Substitutions in a nanobody against a response regulatory domain

The surface our nanobody covers runs from one helix, across an exposed strand and a loop, to a second helix, mixing hydrophobic patches with charged side chains. It belongs to a response regulatory domain-containing protein from a Dehalococcoidia bacterium. No affinity has been measured here; structures and outcomes alike are predictions.

Target: MQEQRRVLVVGRDTDDMDTVTSTLEGSGYSVTGTLHDDIAIDLAASSEFDAILMADMTQKERTELRGEVLRKQPKIKVVQAEGPESVLTLLKQALR

Starting nanobody: QVQLVETGGGLVQAGGSLRLSCATSGFRHKILFMGWYRQAPGKERELVASIFGGKSKFYADSVKGRFTISRDNAKNTISLEMNSLKPDDTAVYYCNIEEGGSYGTSNWGQGTQVTVSS

In silico complex, binder last:
Amino acid sequence: MQEQRRVLVVGRDTDDMDTVTSTLEGSGYSVTGTLHDDIAIDLAASSEFDAILMADMTQKERTELRGEVLRKQPKIKVVQAEGPESVLTLLKQALR
Amino acid sequence: QVQLVETGGGLVQAGGSLRLSCATSGFRHKILFMGWYRQAPGKERELVASIFGGKSKFYADSVKGRFTISRDNAKNTISLEMNSLKPDDTAVYYCNIEEGGSYGTSNWGQGTQVTVSS
Repeated sequence: MQEQRRVLVVGRDTDDMDTVTSTLEGSGYSVTGTLHDDIAIDLAASSEFDAILMADMTQKERTELRGEVLRKQPKIKVVQAEGPESVLTLLKQALR
Repeated sequence: QVQLVETGGGLVQAGGSLRLSCATSGFRHKILFMGWYRQAPGKERELVASIFGGKSKFYADSVKGRFTISRDNAKNTISLEMNSLKPDDTAVYYCNIEEGGSYGTSNWGQGTQVTVSS
């Protein structure tokens, strides 16, 4: 049985989140996501993820969320994307 | 105005089952995230189960295999089927949604009590 990689997606834009989720699920990833950082932290506290992908966030927002998530899962890979076009490439690179 | 009403809580013996429902209304935008949280006395609130993007389901490790979250789009309800209940599942259960287009805005219900006796 092949273990599916688990990805937590955090973003700000509903349409981009739909696109990112569809793209990643279409490539075989298990995806869950949220628009809220406190929910992302709760998810990271409740289950293990291979990567967190942060989209459509300012640098300050990304820095703060990364710190909180790494406290919960120090080995999680952190991926930062400007939009849905680059997410698969960046994720594959982070998870090589 | 967004409104959330939780129902279905109660007292049940260990090993029993309950089905929670959350009636939702008043949305102006697409709902992206729907979740169930719980909080027991003296403990922090924890996310139990959620649906993201209408299909992506998440379960906390403590309830995986025992709880099932579902959504009925036609009835605007979110349900949590809880099986094989344990005393440790005793808590107030809250539903929560994220509506798109609103930064940081969450909508919560008033909660429904679940008590599991040994």

Numbering is sequential along each chain, with no antibody scheme. At the outset, the binder's CDR2 lies against the target's strand (Val31 to Thr34) and nearby helices, CDR3 meets the loop around His36, and CDR1 reaches Asp18. Framework residues cover the target's Asp42 and Leu43. Each round makes substitutions in the working design, the best so far, and is judged against it.

Round 1. Consider F52T, Y103W and T105N. Do they raise, lower or preserve predicted binding? Result: They lower it. In CDR2, Phe52 rests on the target's Met17 and strand; in CDR3, Tyr103 meets target Arg12, and the backbone of Thr105 hydrogen-bonds to His36. The variant has no reliable placement, so its contacts are unknown.

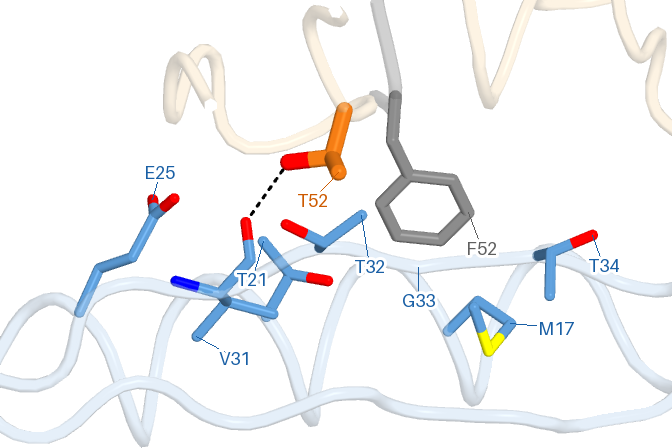
F52T near the target's Met17 and Thr32 to Thr34, with the old side chain gray, the new one orange and target residues blue. Throughout, dashed lines are the polar contacts of just the one model drawn; the description keeps to bonds found in a majority of the models.

Round 2. May I ask whether K30Y is bad news for binding? Result: Yes, it is predicted to be. Lys30 in CDR1 forms a salt bridge with target Asp18. Tyrosine removes the charge and adds bulk; either might matter, but no dependable complex emerges to tell us.

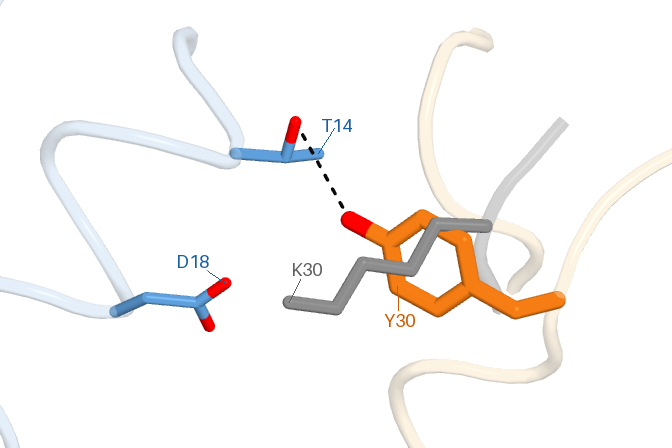
K30Y beside the target's Thr14 and Asp18.

Round 3. Do K30R, F52R and E98V improve complementarity? Result: No, modelled binding worsens, and the docking is uncertain. Arginine keeps the charge at 30 but brings one to the packing site at 52. Valine cannot make the side-chain hydrogen bonds from Glu98, in CDR3, to target Thr34 and His36.

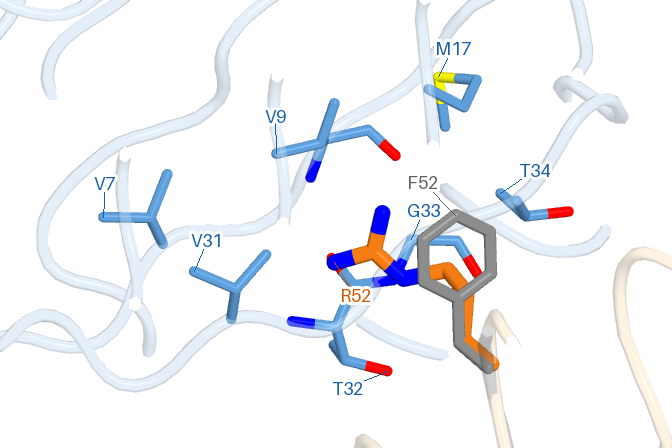
F52R, laid onto the earlier pose, near the target's Met17 and Val31 to Thr34.

Round 4. Consider F52K alone. Does predicted binding rise, fall or hold? Result: It falls, with no trustworthy pose. A flat, nonpolar ring plausibly suits the target's Met17 and strand better than a flexible, charged chain.

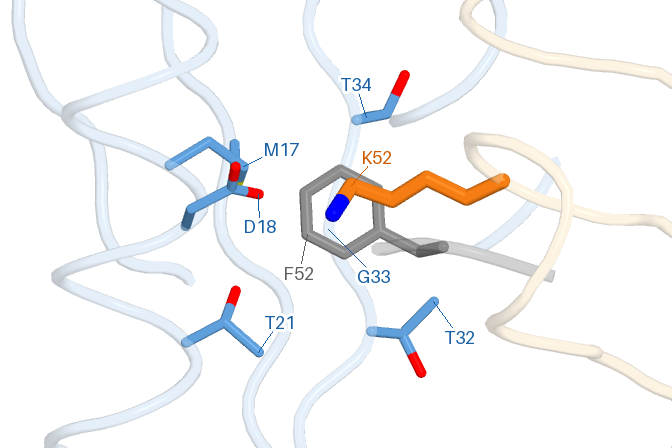
F52K near the target's Met17 and Thr32 to Thr34.

Round 5. Are S56N, F58Y and E98Y bad news for binding? Result: Yes, the prediction is worse. In CDR2, Ser56 hydrogen-bonds to target Glu25 and the Val31 backbone, while Phe58 covers Leu43 and Phe49. These sites and the polar contacts of Glu98 all change together, and no clear pose singles out a cause.

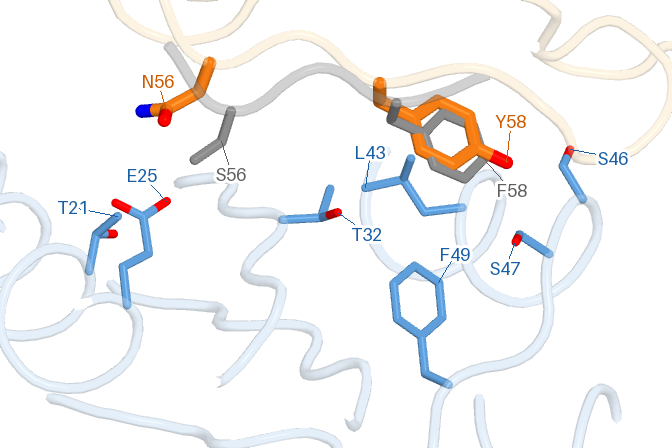
F58Y and S56N near the target's Glu25, Leu43 and Phe49.

Round 6. Do E99S, G104F and T105I, all in CDR3, improve the fit? Result: No, computed binding worsens. Glu99 has no lasting contact, Gly104 grazes target His36, and Thr105 bonds to it through the backbone. The substitutions may disturb the loop's shape, though the variant's placement is too uncertain to say.

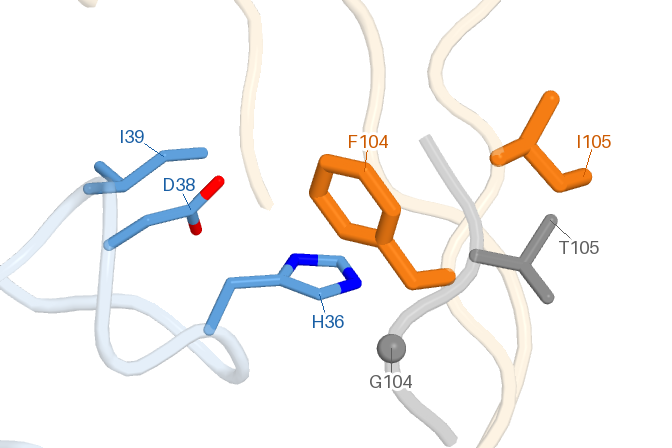
G104F and T105I, laid onto the earlier pose, near the target's His36, Asp38 and Ile39.

Round 7. Consider K30T, F52Y and G101S. Do they raise, lower or preserve predicted binding? Result: They lower it. The binder gives up the charge facing target Asp18, adds a hydroxyl to the ring at 52, and loses a flexible CDR3 glycine near target Thr14. Without a credible pose, we cannot separate these effects.

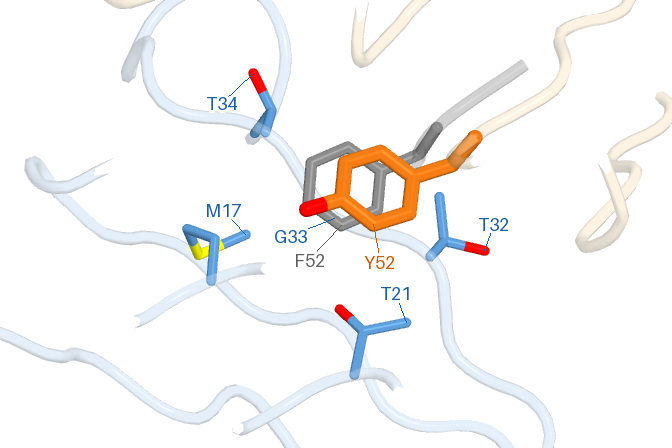
F52Y near the target's Met17 and Thr32 to Thr34.

Round 8. Might F52L, S56N and S102Q be bad news? Result: Yes, expected binding weakens, with no settled pose. Leucine stays hydrophobic but offers the target's strand no flat face. The other substitutions replace the serine bonded to target Glu25 and a CDR3 serine brushing His36. The starting sequence remains the working design.

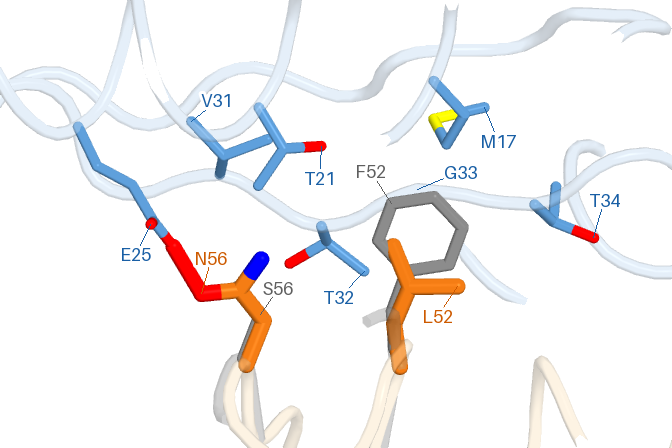
F52L and S56N near the target's Met17, Glu25 and Val31.

Round 9. Do S56Q, Y103R and S106R improve complementarity? Result: Yes, predicted binding improves, and all three carry forward. In CDR3, Ser106 only skimmed target His36, whereas Arg106 lies against Ile39 and forms salt bridges with Asp38 and Asp42. That charge pairing is a plausible, though unisolated, cause. Gln56 trades the serine's hydrogen bonds for packing on target Glu25, and Arg103 still rests on Arg12 despite their like charges.

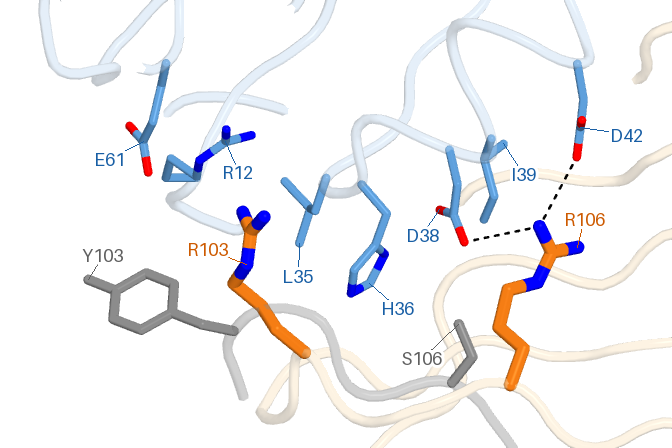
Y103R and S106R near the target's Arg12, Asp38, Ile39 and Asp42.

Round 10. Consider Y59H, in CDR2. Does it raise, lower or preserve predicted binding? Result: It roughly preserves it. Either ring only grazes target Ser47, so little seems at stake. Tyr59 stays.

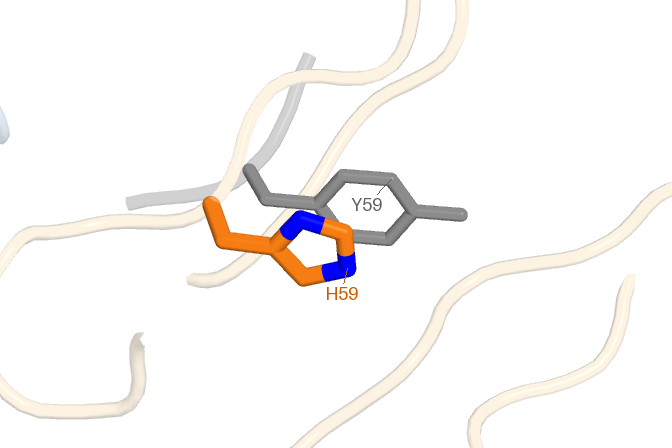
Y59H, with no target residue close enough to draw.

Round 11. May I ask whether F58V is bad news? Result: No, it is very good news for predicted binding, and Val58 joins the working design. Valine keeps target Leu43 and Phe49, releases Ser46 and Ser47, and gains Thr32, while the binder's Phe52 gains packing on Val31 and Thr32. The smaller side chain may let CDR2 settle against the strand, although some contacts elsewhere are lost.

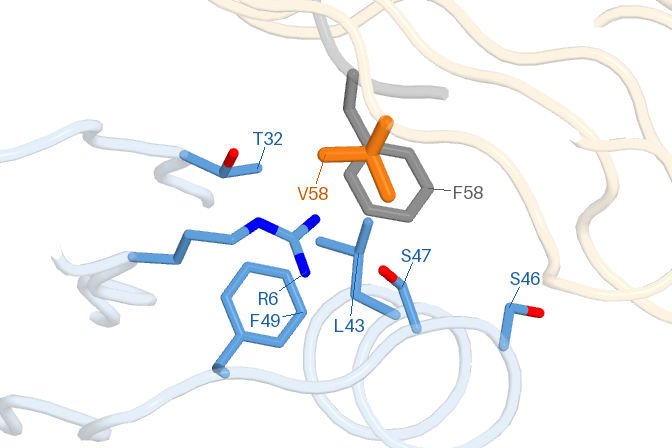
F58V among the target's Thr32, Leu43, Ser46, Ser47 and Phe49.

Round 12. Do K30L, E98G and G104A improve the fit? Result: No, modelled binding is about unchanged, and none is kept. Leu30 loses the salt bridge to target Asp18, Gly98 loses the hydrogen bonds along Thr34 to His36, and Ala104, like glycine, just brushes His36. Those polar contacts appear dispensable in this design.

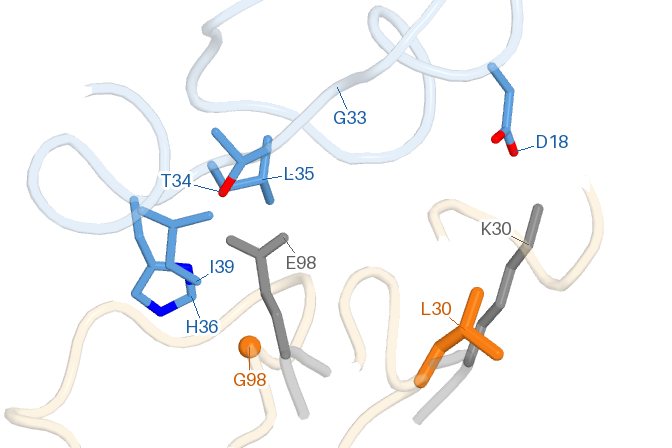
E98G and K30L near the target's Asp18 and Thr34 to His36.

Round 13. Consider F52R, E98W and G100K. Does predicted binding rise, fall or hold? Result: It falls sharply, and the binder shifts. Arg52 holds only target Gly33, where phenylalanine also covered Met17, Thr21, Val31 and Thr32. Trp98 leaves Thr34 and Leu35 and hydrogen-bonds to Asp38, while Lys100 in CDR3 finds no steady partner. The lost packing at 52 is a likely contributor, consistent with round 4.

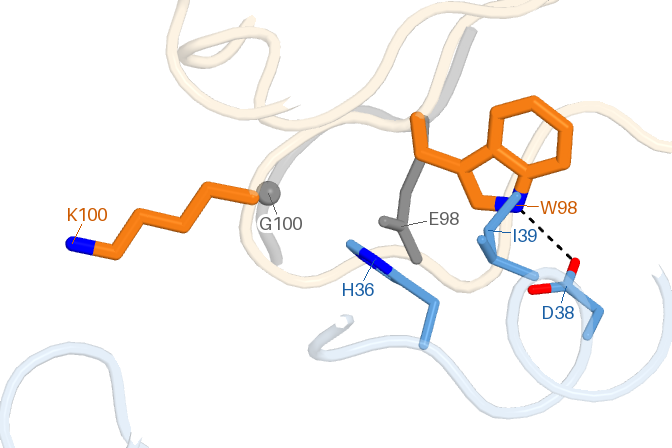
E98W and G100K near the target's His36, Asp38 and Ile39, with the old binder laid onto the new pose.

Round 14. Are K30N, V58F and E98T bad news? Result: No, neither good nor bad in the prediction, so Val58 stays. Asn30 loses target Asp18, Thr98 retains only His36, and Phe58 regains Ser46 and Ser47. The binder's Phe52 moves from Val31 and Thr32 toward Thr34 and Leu35. Gains and losses may cancel.

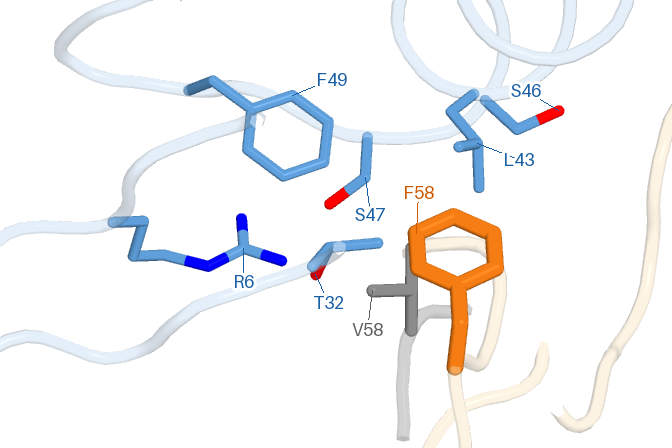
V58F among the target's Thr32, Leu43, Ser46, Ser47 and Phe49.

Round 15. Do V58F, E98R and T105E improve complementarity? Result: Yes, computed binding improves, and this becomes the working design. The pose shifts: Arg98 gives up the glutamate's hydrogen bonds but keeps packing on target His36 and Ile39 and forms a salt bridge with Asp38. Phe58 again reaches Ser46 and Ser47, position 105 has no steady contact before or after, and the binder's Lys30 lets go of Asp18. A second arginine facing the acidic helix may explain the gain, though it is not tested alone.

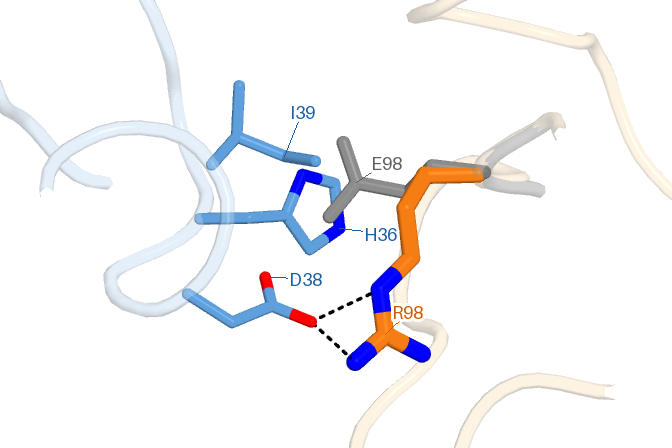
E98R near the target's His36, Asp38 and Ile39, with the old binder laid onto the new pose.

Round 16. Consider L32K, F52Y and G104Y. Do they raise, lower or preserve predicted binding? Result: They lower it greatly. Tyr52 touches the same target residues as phenylalanine, position 32 in CDR1 remains marginal, and Tyr104 has no steady partner. The binder's Glu99 loses a backbone hydrogen bond to target His36, but the contacts hardly explain so large a drop.

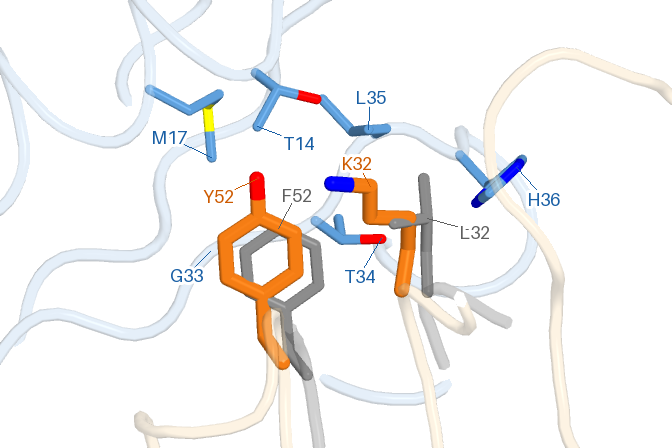
F52Y and L32K near the target's Thr14, Met17 and Gly33 to His36.

Round 17. Might F58W, E99Y and R103Q be bad news? Result: Yes, predicted binding worsens. Trp58 keeps the same partners, and Gln103 leaves target Arg12 to bond with the backbone of Leu35 and Asp37. Tyr99 loses the backbone bond to target His36, and framework Ala60 and Asp61 lose contacts with target Ser46 and Ser47. Perhaps the larger ring crowds that edge.

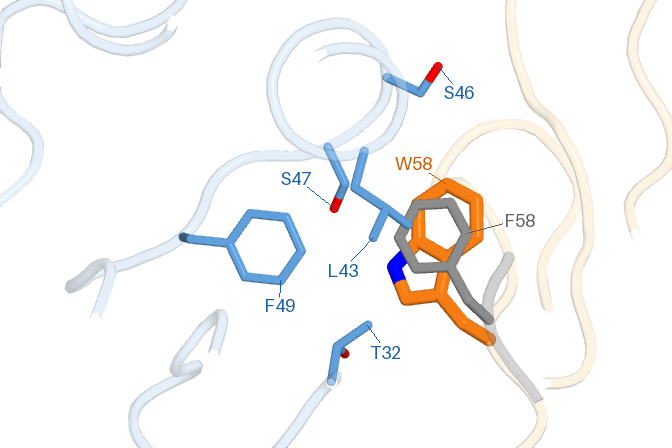
F58W among the target's Thr32, Leu43, Ser46, Ser47 and Phe49.

Round 18. Do F33M, F58W and R98K improve the fit? Result: No, modelled binding is far worse. Each keeps its partners, including target Ile39 for Met33 in CDR1 and Asp38 for Lys98. Yet the binder's Phe52 leaves Met17, Gly33 and Leu35 for Ile39 and Leu43. That displacement may be the cost, though we cannot assign it to one substitution.

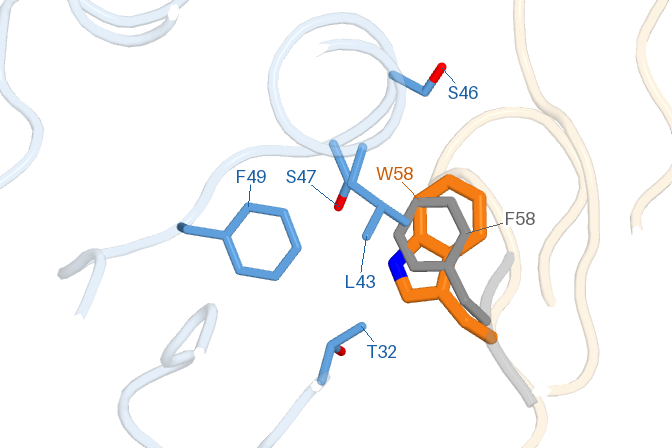
F58W beside the target's Thr32, Leu43 and Phe49.

Round 19. Consider G54K, in CDR2. Does predicted binding rise, fall or hold? Result: It roughly holds. Neither residue engages the target steadily, and losing the backbone bond from binder Glu99 to target His36 makes little apparent difference. Gly54 stays.

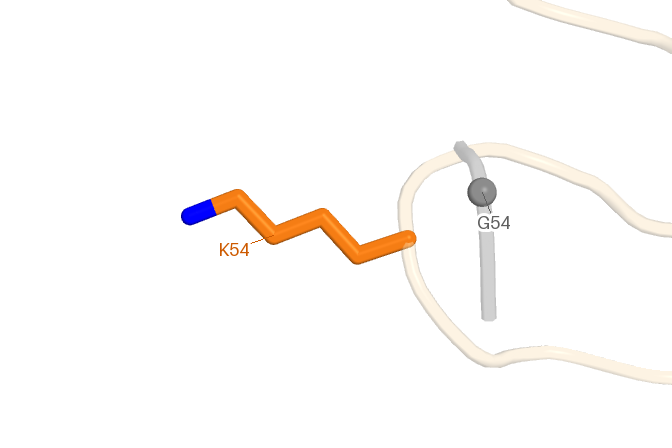
G54K, with no target residue near enough to draw.

The best design is that of round 15, carrying S56Q, E98R, Y103R, T105E and S106R, with phenylalanine restored at 58. It is predicted to bind far better than the start, with a confidently modelled interface.

Final nanobody: QVQLVETGGGLVQAGGSLRLSCATSGFRHKILFMGWYRQAPGKERELVASIFGGKQKFYADSVKGRFTISRDNAKNTISLEMNSLKPDDTAVYYCNIREGGSRGERNWGQGTQVTVSS

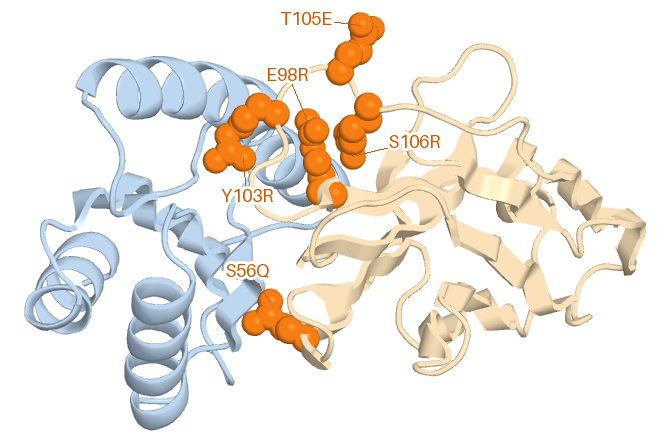
The final complex, with the target pale blue, the binder pale orange and side chains that differ from the start as orange spheres.

What, then, does this target want? The predictions favor phenylalanine at binder position 52, against the target's Met17 and exposed strand, and a hydrophobic residue at 58, over Thr32 and Leu43. Valine or phenylalanine serves at 58, depending on the other substitutions. They also favor arginines at 98 and 106 facing target Asp38 and Asp42, though both arrived with other changes.

Around these, the binder's Phe33 covers Ile39, Gln56 bonds to the strand's backbone, and CDR3 bonds to His36. Framework Tyr37, Leu47, Ala60 and Asp61 hold the target from Asp42 to Glu48. The salt bridge from binder Lys30 appears optional, although tyrosine there fares worse. The predictions argue against replacing Phe52, since every variant that does so loses ground. More tentatively, they disfavor tyrosine or tryptophan at 58 and an aromatic ring at 104, each tried only in combination.